The target was phosphoglycolate phosphatase from a Hydrogenedentes bacterium, and the binder was a nanobody. The site combined a highly charged helical face, with an exposed leucine among its acidic and basic residues, and an adjoining loop of small, nonpolar and polar residues.

Target sequence: MRLILFDIDGTLTATSDADKDCYDRAFLRAFGVPLPTTDWHAYKHVTDTGIIHEVVEPAWGRPVAISEIEAFESAFLDELMMAFETNPGGFTEVPGACALLSALQKMENVAIALATGGMRKTALFKLSKIGIDGEQLAGGFANDAISRADIARIAAQRTGVQASDIVYVGDGMWDLLTSRELGMRYVGITRESNADRLREAGATALLEDYSDPAAFYAALETAKVPTLP

Starting nanobody: QVQLQESGGGLVQAGGSLRLSCAASGYTSSIKYTGWYRQAPGKEREFVAAIFRDGLAGYADSVKGRFTISRDNAKNTVYLQMNSLKPEDTAVYYCAAKLGGGDDTMYWGQGTQVTVSS

This is the structural model for those sequences.
């Protein structure tokens, strides 16, 4: 049994600019403080809950309650819904993502799950706009843990399958580092202009998108756990 | 590119009021939000208030209920109405703006001094 974990933003969905503007607005609405940057590399844990604890707790001088994190999730969902009504065309897939997931779901020896630093409601909303019903998939979300490694472990556990072969598919350095920490094989989804950075960090299987499914299936066979040279 | 000019600072008695203005010029149609930050001597710069182009506003807990941020889109100007001023509000107040479309650059004004005497 092979298990494939998919990140969502930048891996399956392509809503980056709309996402960042909605995030900024929701963050201010929910917490009354501005998000310092949408350059996600600046944060220790590239997850919504990790960012919230890193930014909001120092600004408030107290812990953030679960109900306050849930209020952010609702605010961010509201912002995304309004952005979609204004510009539905800004909510797109990474080319070939929907067709690939559909094909993988029909395979007997493959299980798939979602593993994201995003909150559940907003992640599922974005997937729905590219034709993926994420409620039918096992998943790990920022609701579940602060670290991407814990989120990925939870996603894998929720599949209920015993898998000795786990492949993590993601677009960012944070996905590569999570794969390394967990001993998972890594497939990177990234533009060629960014590929050298991921190769230097130990990536061996990189694609720009899923428009050539045969290339993705080949990447599943050749991908390795990323290690430092 | 974006130029920010603060005005309205000064000396005021505790319990008094001031109104700060931030006039923007340059690429003003690209501004996502405008905000106020302040820095007291020997302390880090801290967030005070911000307002998005459509009027969505947020406030630091220390000023909520006393300060009101507003904007006049026609004049490309953001205002900070500061009421019930306290000596701990004494600081240099900076206007800052961030552009939309994923640009994380903060553009800063030169600052205006607010001094609240007891």
């Amino acid at each position: 049994m092979r298990l494939i974990l998919f990140d969502i933003d930048g891996t399956l969905t392509a809503t980056s600019d709309a996402d960042k503007d909605c995030y900024d607005r929701a963050f201010l609405r929910a917490f009354g403080v501005p998000l310092p940057t949408t350059d996600w590399h600046a944060y220790k844990h590239v997850t919504d809950t990790g960012i919230i604890h890193e930014v909001v707790e120092p600004a408030w001088g107290r812990p953030v309650a679960i109900s306050e994190i849930e209020a952010f999730e609702s605010a961010f969902l509201d912002e995304l819904m309004m952005a979609f009504e204004t510009n539905p065309g800004g909510f797109t897939e990474v080319p070939g993502a929907c067709a690939l997931l559909s094909a993988l779901q029909k395979m007997e020896n493959v299980a798939i799950a979602l593993a994201t630093g995003g909150m559940r409601k907003t992640a599922l909303f974005k997937l729905s706009k590219i034709g993926i019903d994420g409620e039918q998939l096992a998943g790990g979300f920022a609701n579940d843990a602060i670290s991407r490694a814990d989120i990925a472990r939870i996603a894998a556990q929720r599949t209920g399958v015993q898998a000795s072969d786990i492949v993590y598919v993601g677009d960012g350095m944070w996905d590569l580092l999570t794969s390394r920490e967990l001993g998972m094989r890594y497939v990177g989804i990234t533009r060629e202009s960014n590929a050298d950075r991921l190769r230097e960090a130990g990536a061996t299987a990189l694609l720009e998108d899923y428009s050539d499914p045969a290339a993705f299936y080949a990447a599943l066979e050749t991908a390795k756990v990323p290690t430092l040279p | 590119q974006v130029q920010l000019q603060e005005s309205g600072g000064g000396l005021v008695q505790a319990g008094g009021s001031l109104r700060l203005s931030c006039a923007a010029s340059g690429y003003t149609s690209s501004i996502k939000y405008t905000g106020w930050y302040r820095q007291a001597p020997g302390k880090e710069r801290e967030f005070v208030a911000a307002i998005f182009r459509d009027g969505l506003a947020g406030y630091a807990d220390s000023v909520k209920g006393r300060f009101t941020i507003s904007r006049d889109n026609a004049k490309n100007t953001v205002y900070l109405q500061m009421n019930s001023l306290k000596p701990e509000d004494t600081a240099v107040y900076y206007c800052a703006a961030k552009l939309g479309g994923g640009d994380d650059t903060m553009y800063w004004g030169q600052g205006t001094q607010v001094t609240v005497s007891s």

All structures and binding effects here were computed, and none has been tested by experiment. Residues are numbered sequentially along each chain, without an antibody numbering scheme.

In the starting model, the binder's CDR2 lay against the helix, with F52 on target D24, R25 and L28, L56 on R25 and R29, and D54 paired with R25. Binder K32 in CDR1 formed salt bridges with target D21 and D24. Along the target's loop, framework F47 covered V33 and P34, while D104 in CDR3 hydrogen-bonded to T37, T38 and D39. Each trial altered the parent sequence, meaning the best design up to that point.

## Trial 1: A50S

The first replacement added a hydroxyl to binder A50, a CDR2 residue that grazed target L28. With A50S, the binder was predicted to hold the target less firmly. Serine made the same faint contact, so the likely cost was a polar group beside a leucine that could offer it no hydrogen bond. Alanine stayed.

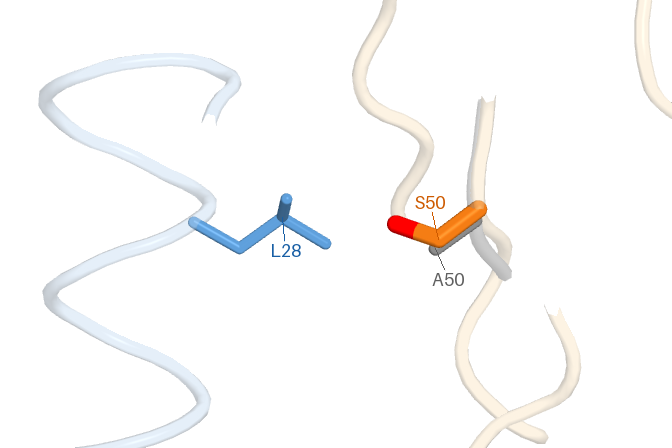
A50S beside target L28, with the old side chain in gray, the new one in orange and the target's residues in blue. Only one of the repeated predictions is pictured each time, with dashes for its possible hydrogen bonds; the text counts only contacts that most of the models share.

## Trial 2: G58K

Binder G58, also in CDR2, lay in light contact with target L28 and G32. From the modelling, it seemed that G58K left affinity much lower. The variant could not be placed reliably on the target, so its contacts were unknown. A long, charged side chain may have found no room where glycine had allowed a close approach. The replacement was dropped.

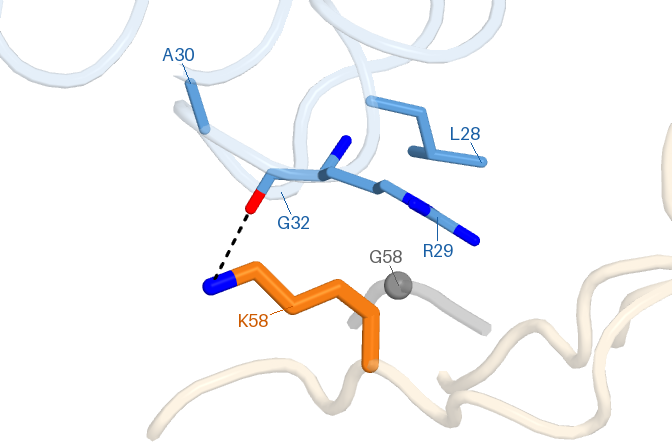
G58K with target L28, R29, A30 and G32.

## Trial 3: F52W

F52W enlarged the CDR2 ring that rested on target D24, R25 and L28. In the model, it rendered the binder far less sticky toward the target. No dependable binding arrangement emerged, and my inference was that the broad, rigid indole was too bulky to lie against this part of the helix. The parent sequence was unchanged.

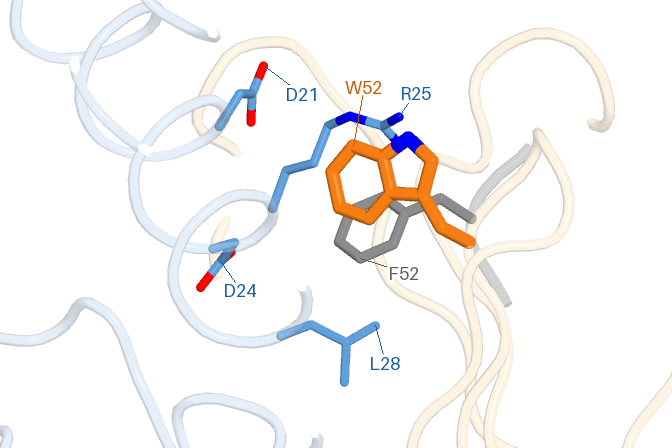
F52W with target D21, D24, R25 and L28.

## Trial 4: L56F

Binder L56 in CDR2 lay against target R25 and R29. After L56F, the binder was expected to bind more tightly. The new ring settled on R29 and left R25. Elsewhere, binder F52 lost touch with target D24, and binder D104 came close to that same acid, a potentially repulsive pairing.

An aromatic face suits arginine, since it can cover the aliphatic stem or interact with the positive guanidinium group, and such a fit may have outweighed the drawbacks. L56F entered the parent sequence.

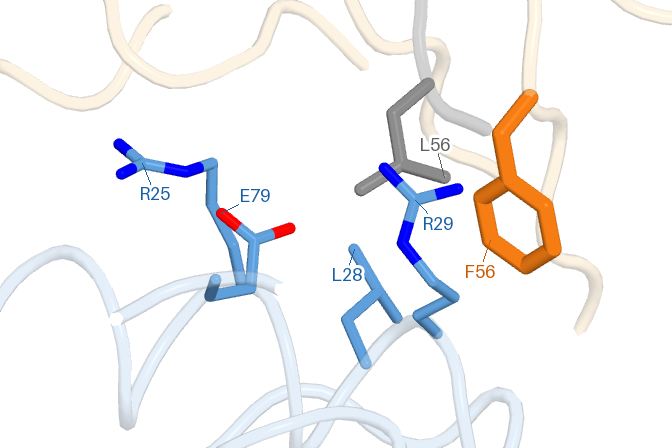
L56F with target R25, L28, R29 and E79.

## Trial 5: G101S

In CDR3, binder G101 made a backbone hydrogen bond to target D21. Relative to the parent sequence, G101S made the predicted interaction weaker. The bond to D21 disappeared, and serine only brushed target D17. Glycine can adopt backbone angles that are costly for other residues, and the loop may have needed that freedom to reach D21. Glycine was retained.

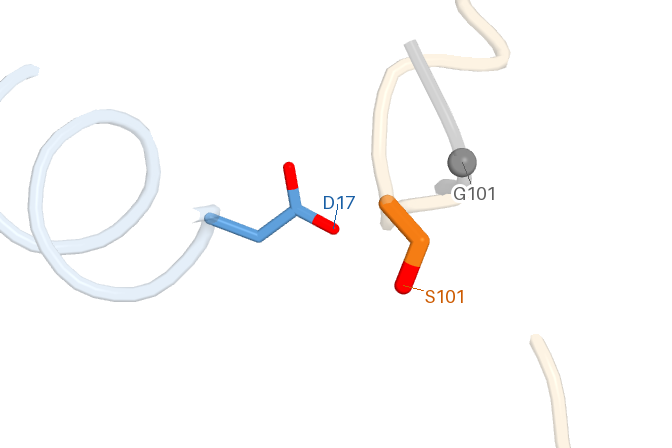
G101S near target D17, with the old binder laid onto the new pose.

## Trial 6: Y33I

Binder Y33 in CDR1 rested its ring on target L28. Putting Y33I into the binder weakened the computed binding. Isoleucine scarcely reached L28, and although binder F52 regained target D24 and binder D104 moved away from it, the bond from binder G101 to target D21 was lost. Being hydrophobic was apparently not enough here; the shorter, branched side chain probably lacked the ring's reach. Y33I was set aside.

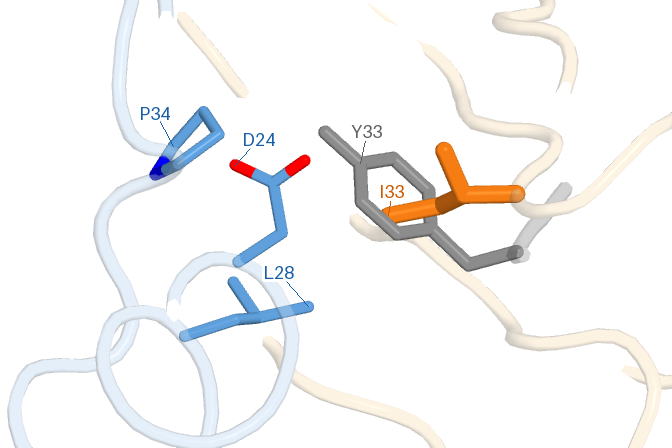
Y33I with target D24, L28 and P34.

## Trial 7: G102F

Binder G102, the next glycine in CDR3, also hydrogen-bonded through its backbone to target D21. With G102F, the binder was predicted to hold the target far less firmly. Its position on the target became too uncertain to read contacts from. A phenyl ring could plausibly have crowded the helix or reshaped the loop, and the replacement was not kept.

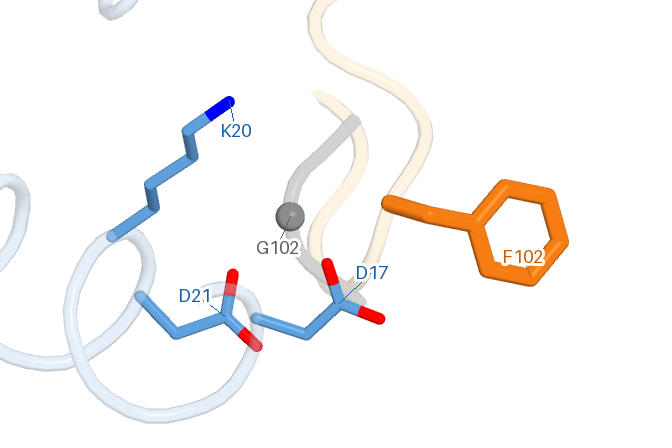
G102F with target D17, K20 and D21.

## Trial 8: G102Y

G102Y put a ring with a polar tip in place of the same glycine, whose backbone bonded to target D21. This appeared to leave predicted affinity much lower. Tyrosine found no consistent partner on the target. Binder K98 also lost its salt bridge to target D24, while binder D104 drew away from that residue. The disturbance thus seemed to spread along CDR3, with no sign that the hydroxyl compensated for the bulk. G102 stayed.

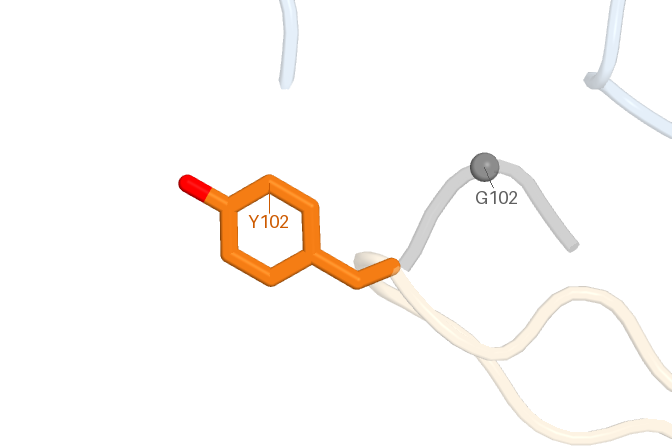
G102Y, with the old binder laid onto the new pose and no target residue close enough to be drawn.

## Trial 9: Y33R

Y33R exchanged the CDR1 ring lying on target L28 for a long, positive side chain. In the model, the binder became less sticky toward the target. Arginine did form a salt bridge with target D24, and binder G102 gained a backbone bond to target D17. However, the contact with L28 went, binder K32 lost its hold on D24, and binder K98 lost a hydrogen bond to the backbone of target L35.

The arginine seemed merely to have taken over an acid that already had partners. As with isoleucine, poorer coverage of L28 was a likely cost, and tyrosine was retained.

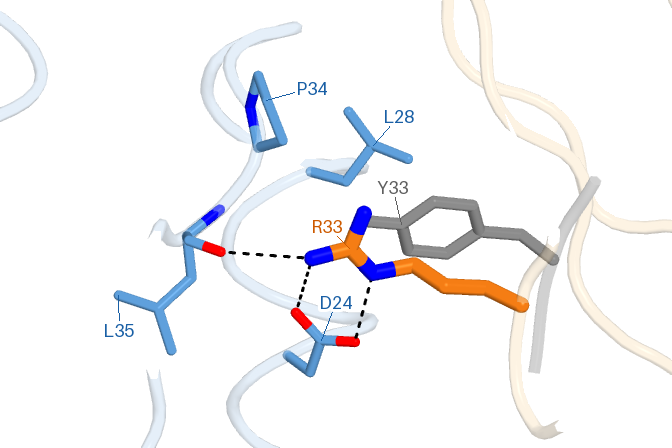
Y33R with target D24, L28, P34 and L35.

## Trial 10: Y59D

Binder Y59 in CDR2 made only glancing contact with target G32. After Y59D, the binder was expected to bind more loosely. Aspartate touched G32 just as lightly, so the contacts did not explain the result. The parent sequence kept Y59.

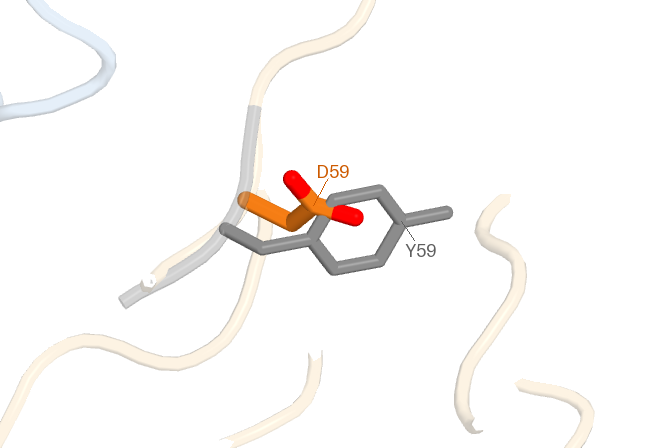
Y59D, with no target residue close enough to be drawn.

## Trial 11: D104S

Binder D104 in CDR3 nestled against target T37 and T38, hydrogen-bonding to both and to the backbone of T38, but it also sat near the like charge of target D24. Compared with the parent sequence, D104S made the modelled interaction far weaker. No trustworthy complex was obtained. A carboxylate can accept several hydrogen bonds at once, and serine probably could not reproduce that grip on the threonines, whatever repulsion it relieved. Aspartate stayed.

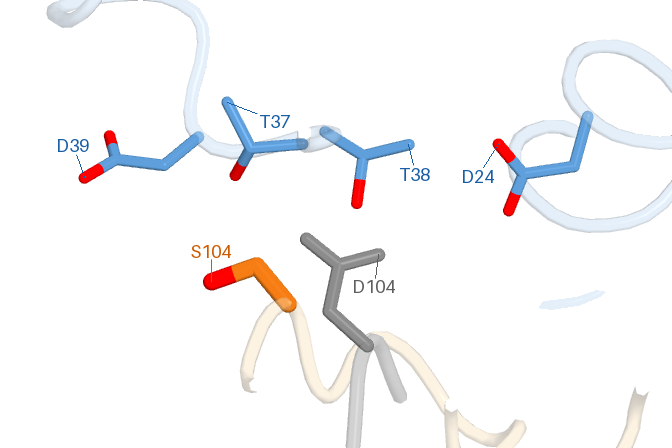
D104S with target D24, T37, T38 and D39.

## Trial 12: G101Q

G101Q placed a long, polar side chain on the CDR3 residue whose backbone bonded to target D21. This replacement in the binder weakened predicted binding. Glutamine lay against target D17, while binder F52 regained target D24, binder F56 reached target R25, and binder D104 moved clear of D24.

Against those gains, the backbone bond to D21 vanished, binder K32 no longer lay snugly on D21, and binder K98 lost its salt bridge to D24. Like serine, glutamine seemed to shift the loop out of a better arrangement, and it was rejected.

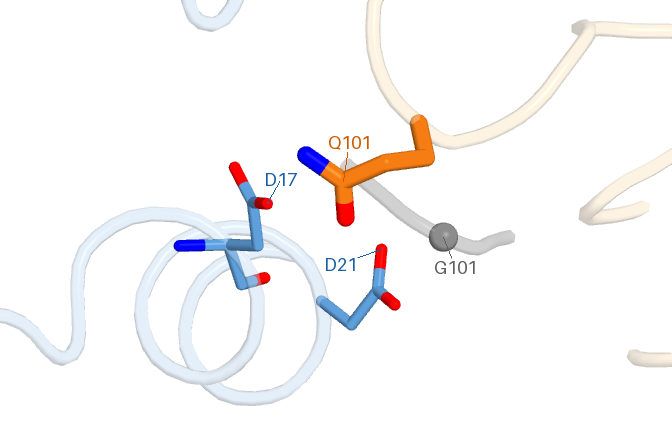
G101Q with target D17 and D21.

## Trial 13: G102L

G102L gave a branched, aliphatic side chain to the other CDR3 glycine bonded to target D21. The calculations suggested that it left affinity much lower. Leucine only skimmed target D17. Neither it nor binder G101 kept a backbone bond to D21, binder K32 lost its close fit there, and the salt bridge from binder K98 to target D24 broke.

Aromatic and aliphatic bulk had now fared alike, suggesting that this turn needed glycine's compactness or flexibility, although small side chains had not been tried. G102 was retained.

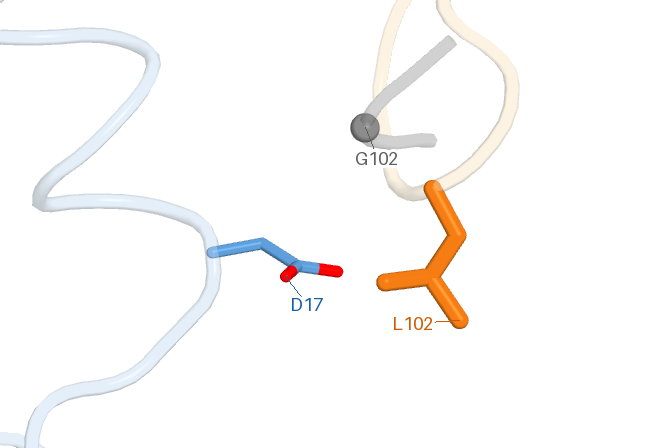
G102L near target D17, with the old binder laid onto the new pose.

## Trial 14: K98I

Binder K98 in CDR3 formed a salt bridge with target D24 and a hydrogen bond to the backbone of target L35. In the model, K98I rendered the binder much less sticky toward the target. The variant had no well-defined placement. Isoleucine can make neither interaction, and I suspected that D24 needed a positive partner here, especially with binder D104 nearby. Lysine stayed.

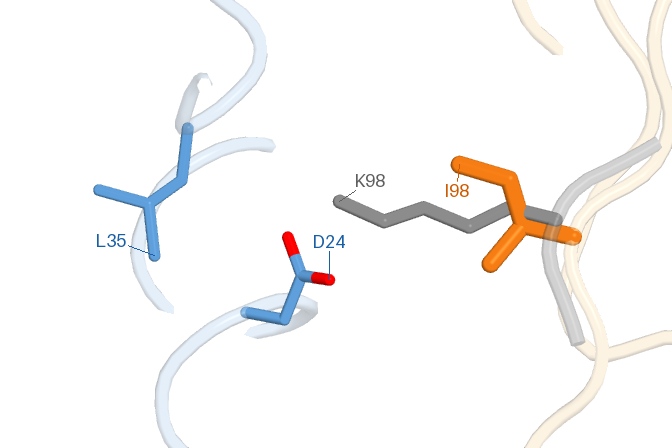
K98I with target D24 and L35, with the variant laid onto the earlier design's pose.

## Trial 15: F52M

In the parent sequence, binder F52 now lay across target R25, L28 and R29. After F52M, the binder was expected to bind far more tightly. Methionine touched the same residues, but the surrounding fit changed: binder Y33 closed onto target P34, F47 onto target V33 and A50 onto target L28. Binder K98 gave up its bond to the backbone of target L35.

A slimmer, flexible side chain probably let the surfaces settle closer together, which would also account for the poor prediction with the larger tryptophan. F52M joined L56F in the parent sequence.

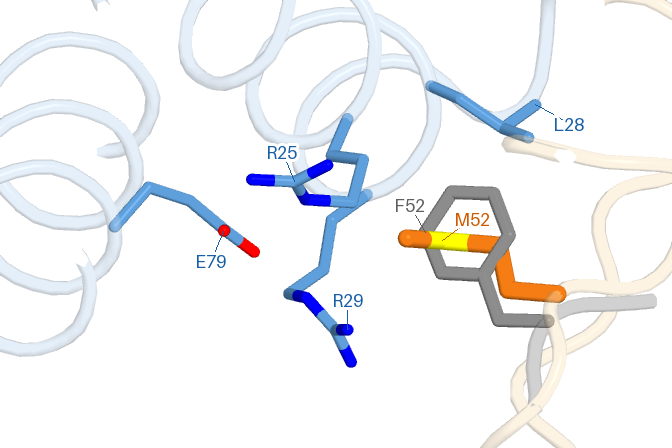
F52M with target R25, L28, R29 and E79.

## Trial 16: K32L

Binder K32 in CDR1 lay against target D21 and D24 and formed salt bridges with both. Relative to the parent sequence, K32L made the predicted interaction stronger. Leucine kept the close contact with both aspartates but could not pair with their charges.

The contacts alone did not explain the gain. Exposed salt bridges often contribute little once the cost of shedding water is paid, and both acids had other partners in CDR3, so shape may have mattered more than charge. K32L was kept.

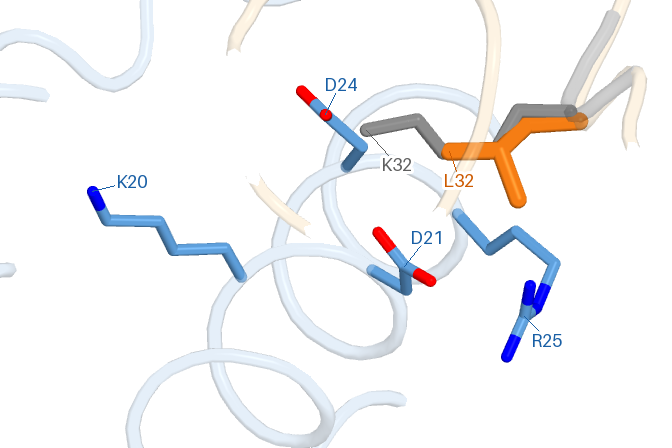
K32L with target K20, D21, D24 and R25.

## The final design and the target's preferences

The best design overall carried K32L, F52M and L56F. It was predicted to bind far better than the starting nanobody, and its interface was modelled with confidence.

Final nanobody: QVQLQESGGGLVQAGGSLRLSCAASGYTSSILYTGWYRQAPGKEREFVAAIMRDGFAGYADSVKGRFTISRDNAKNTVYLQMNSLKPEDTAVYYCAAKLGGGDDTMYWGQGTQVTVSS

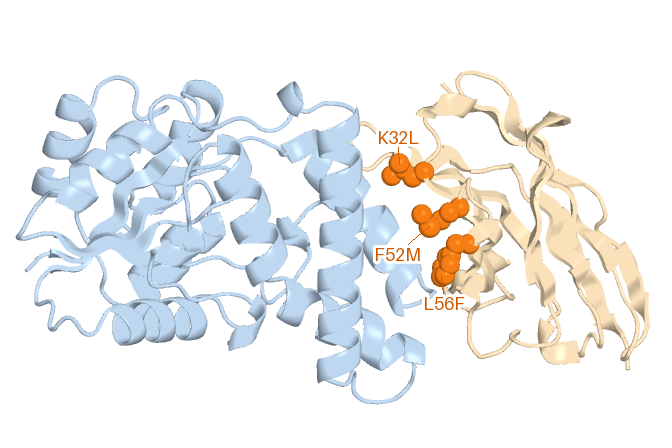
The whole final complex, with the target in pale blue, the binder in pale orange and the side chains that differ from the start as orange spheres.

The predictions favored a close, largely nonpolar fit around target L28, supplied by the binder's Y33 ring, a small A50 and a flexible M52. Beside it, target R29 was best served by an aromatic ring at binder position 56. In the final model, binder D54 also paired with R29 and F47 covered target V33 and P34, though neither binder position was varied. Binder Y59, whose backbone bonded to that of target G32, was preferred over aspartate.

On the polar side, the predictions favored keeping CDR3 intact, with K98 pairing with target D24, the backbones of G101 and G102 bonding to target D21, and the D104 carboxylate engaging target T37 and T38. They argued against side chains at 101, bulk at 52 or 102, lysine at 58, a hydroxyl at 50 and loss of the ring at 33. They also gave no reason to meet every acid with a base: positive charge was favored at binder position 98, but tyrosine was preferred to arginine at 33, and leucine to lysine at 32.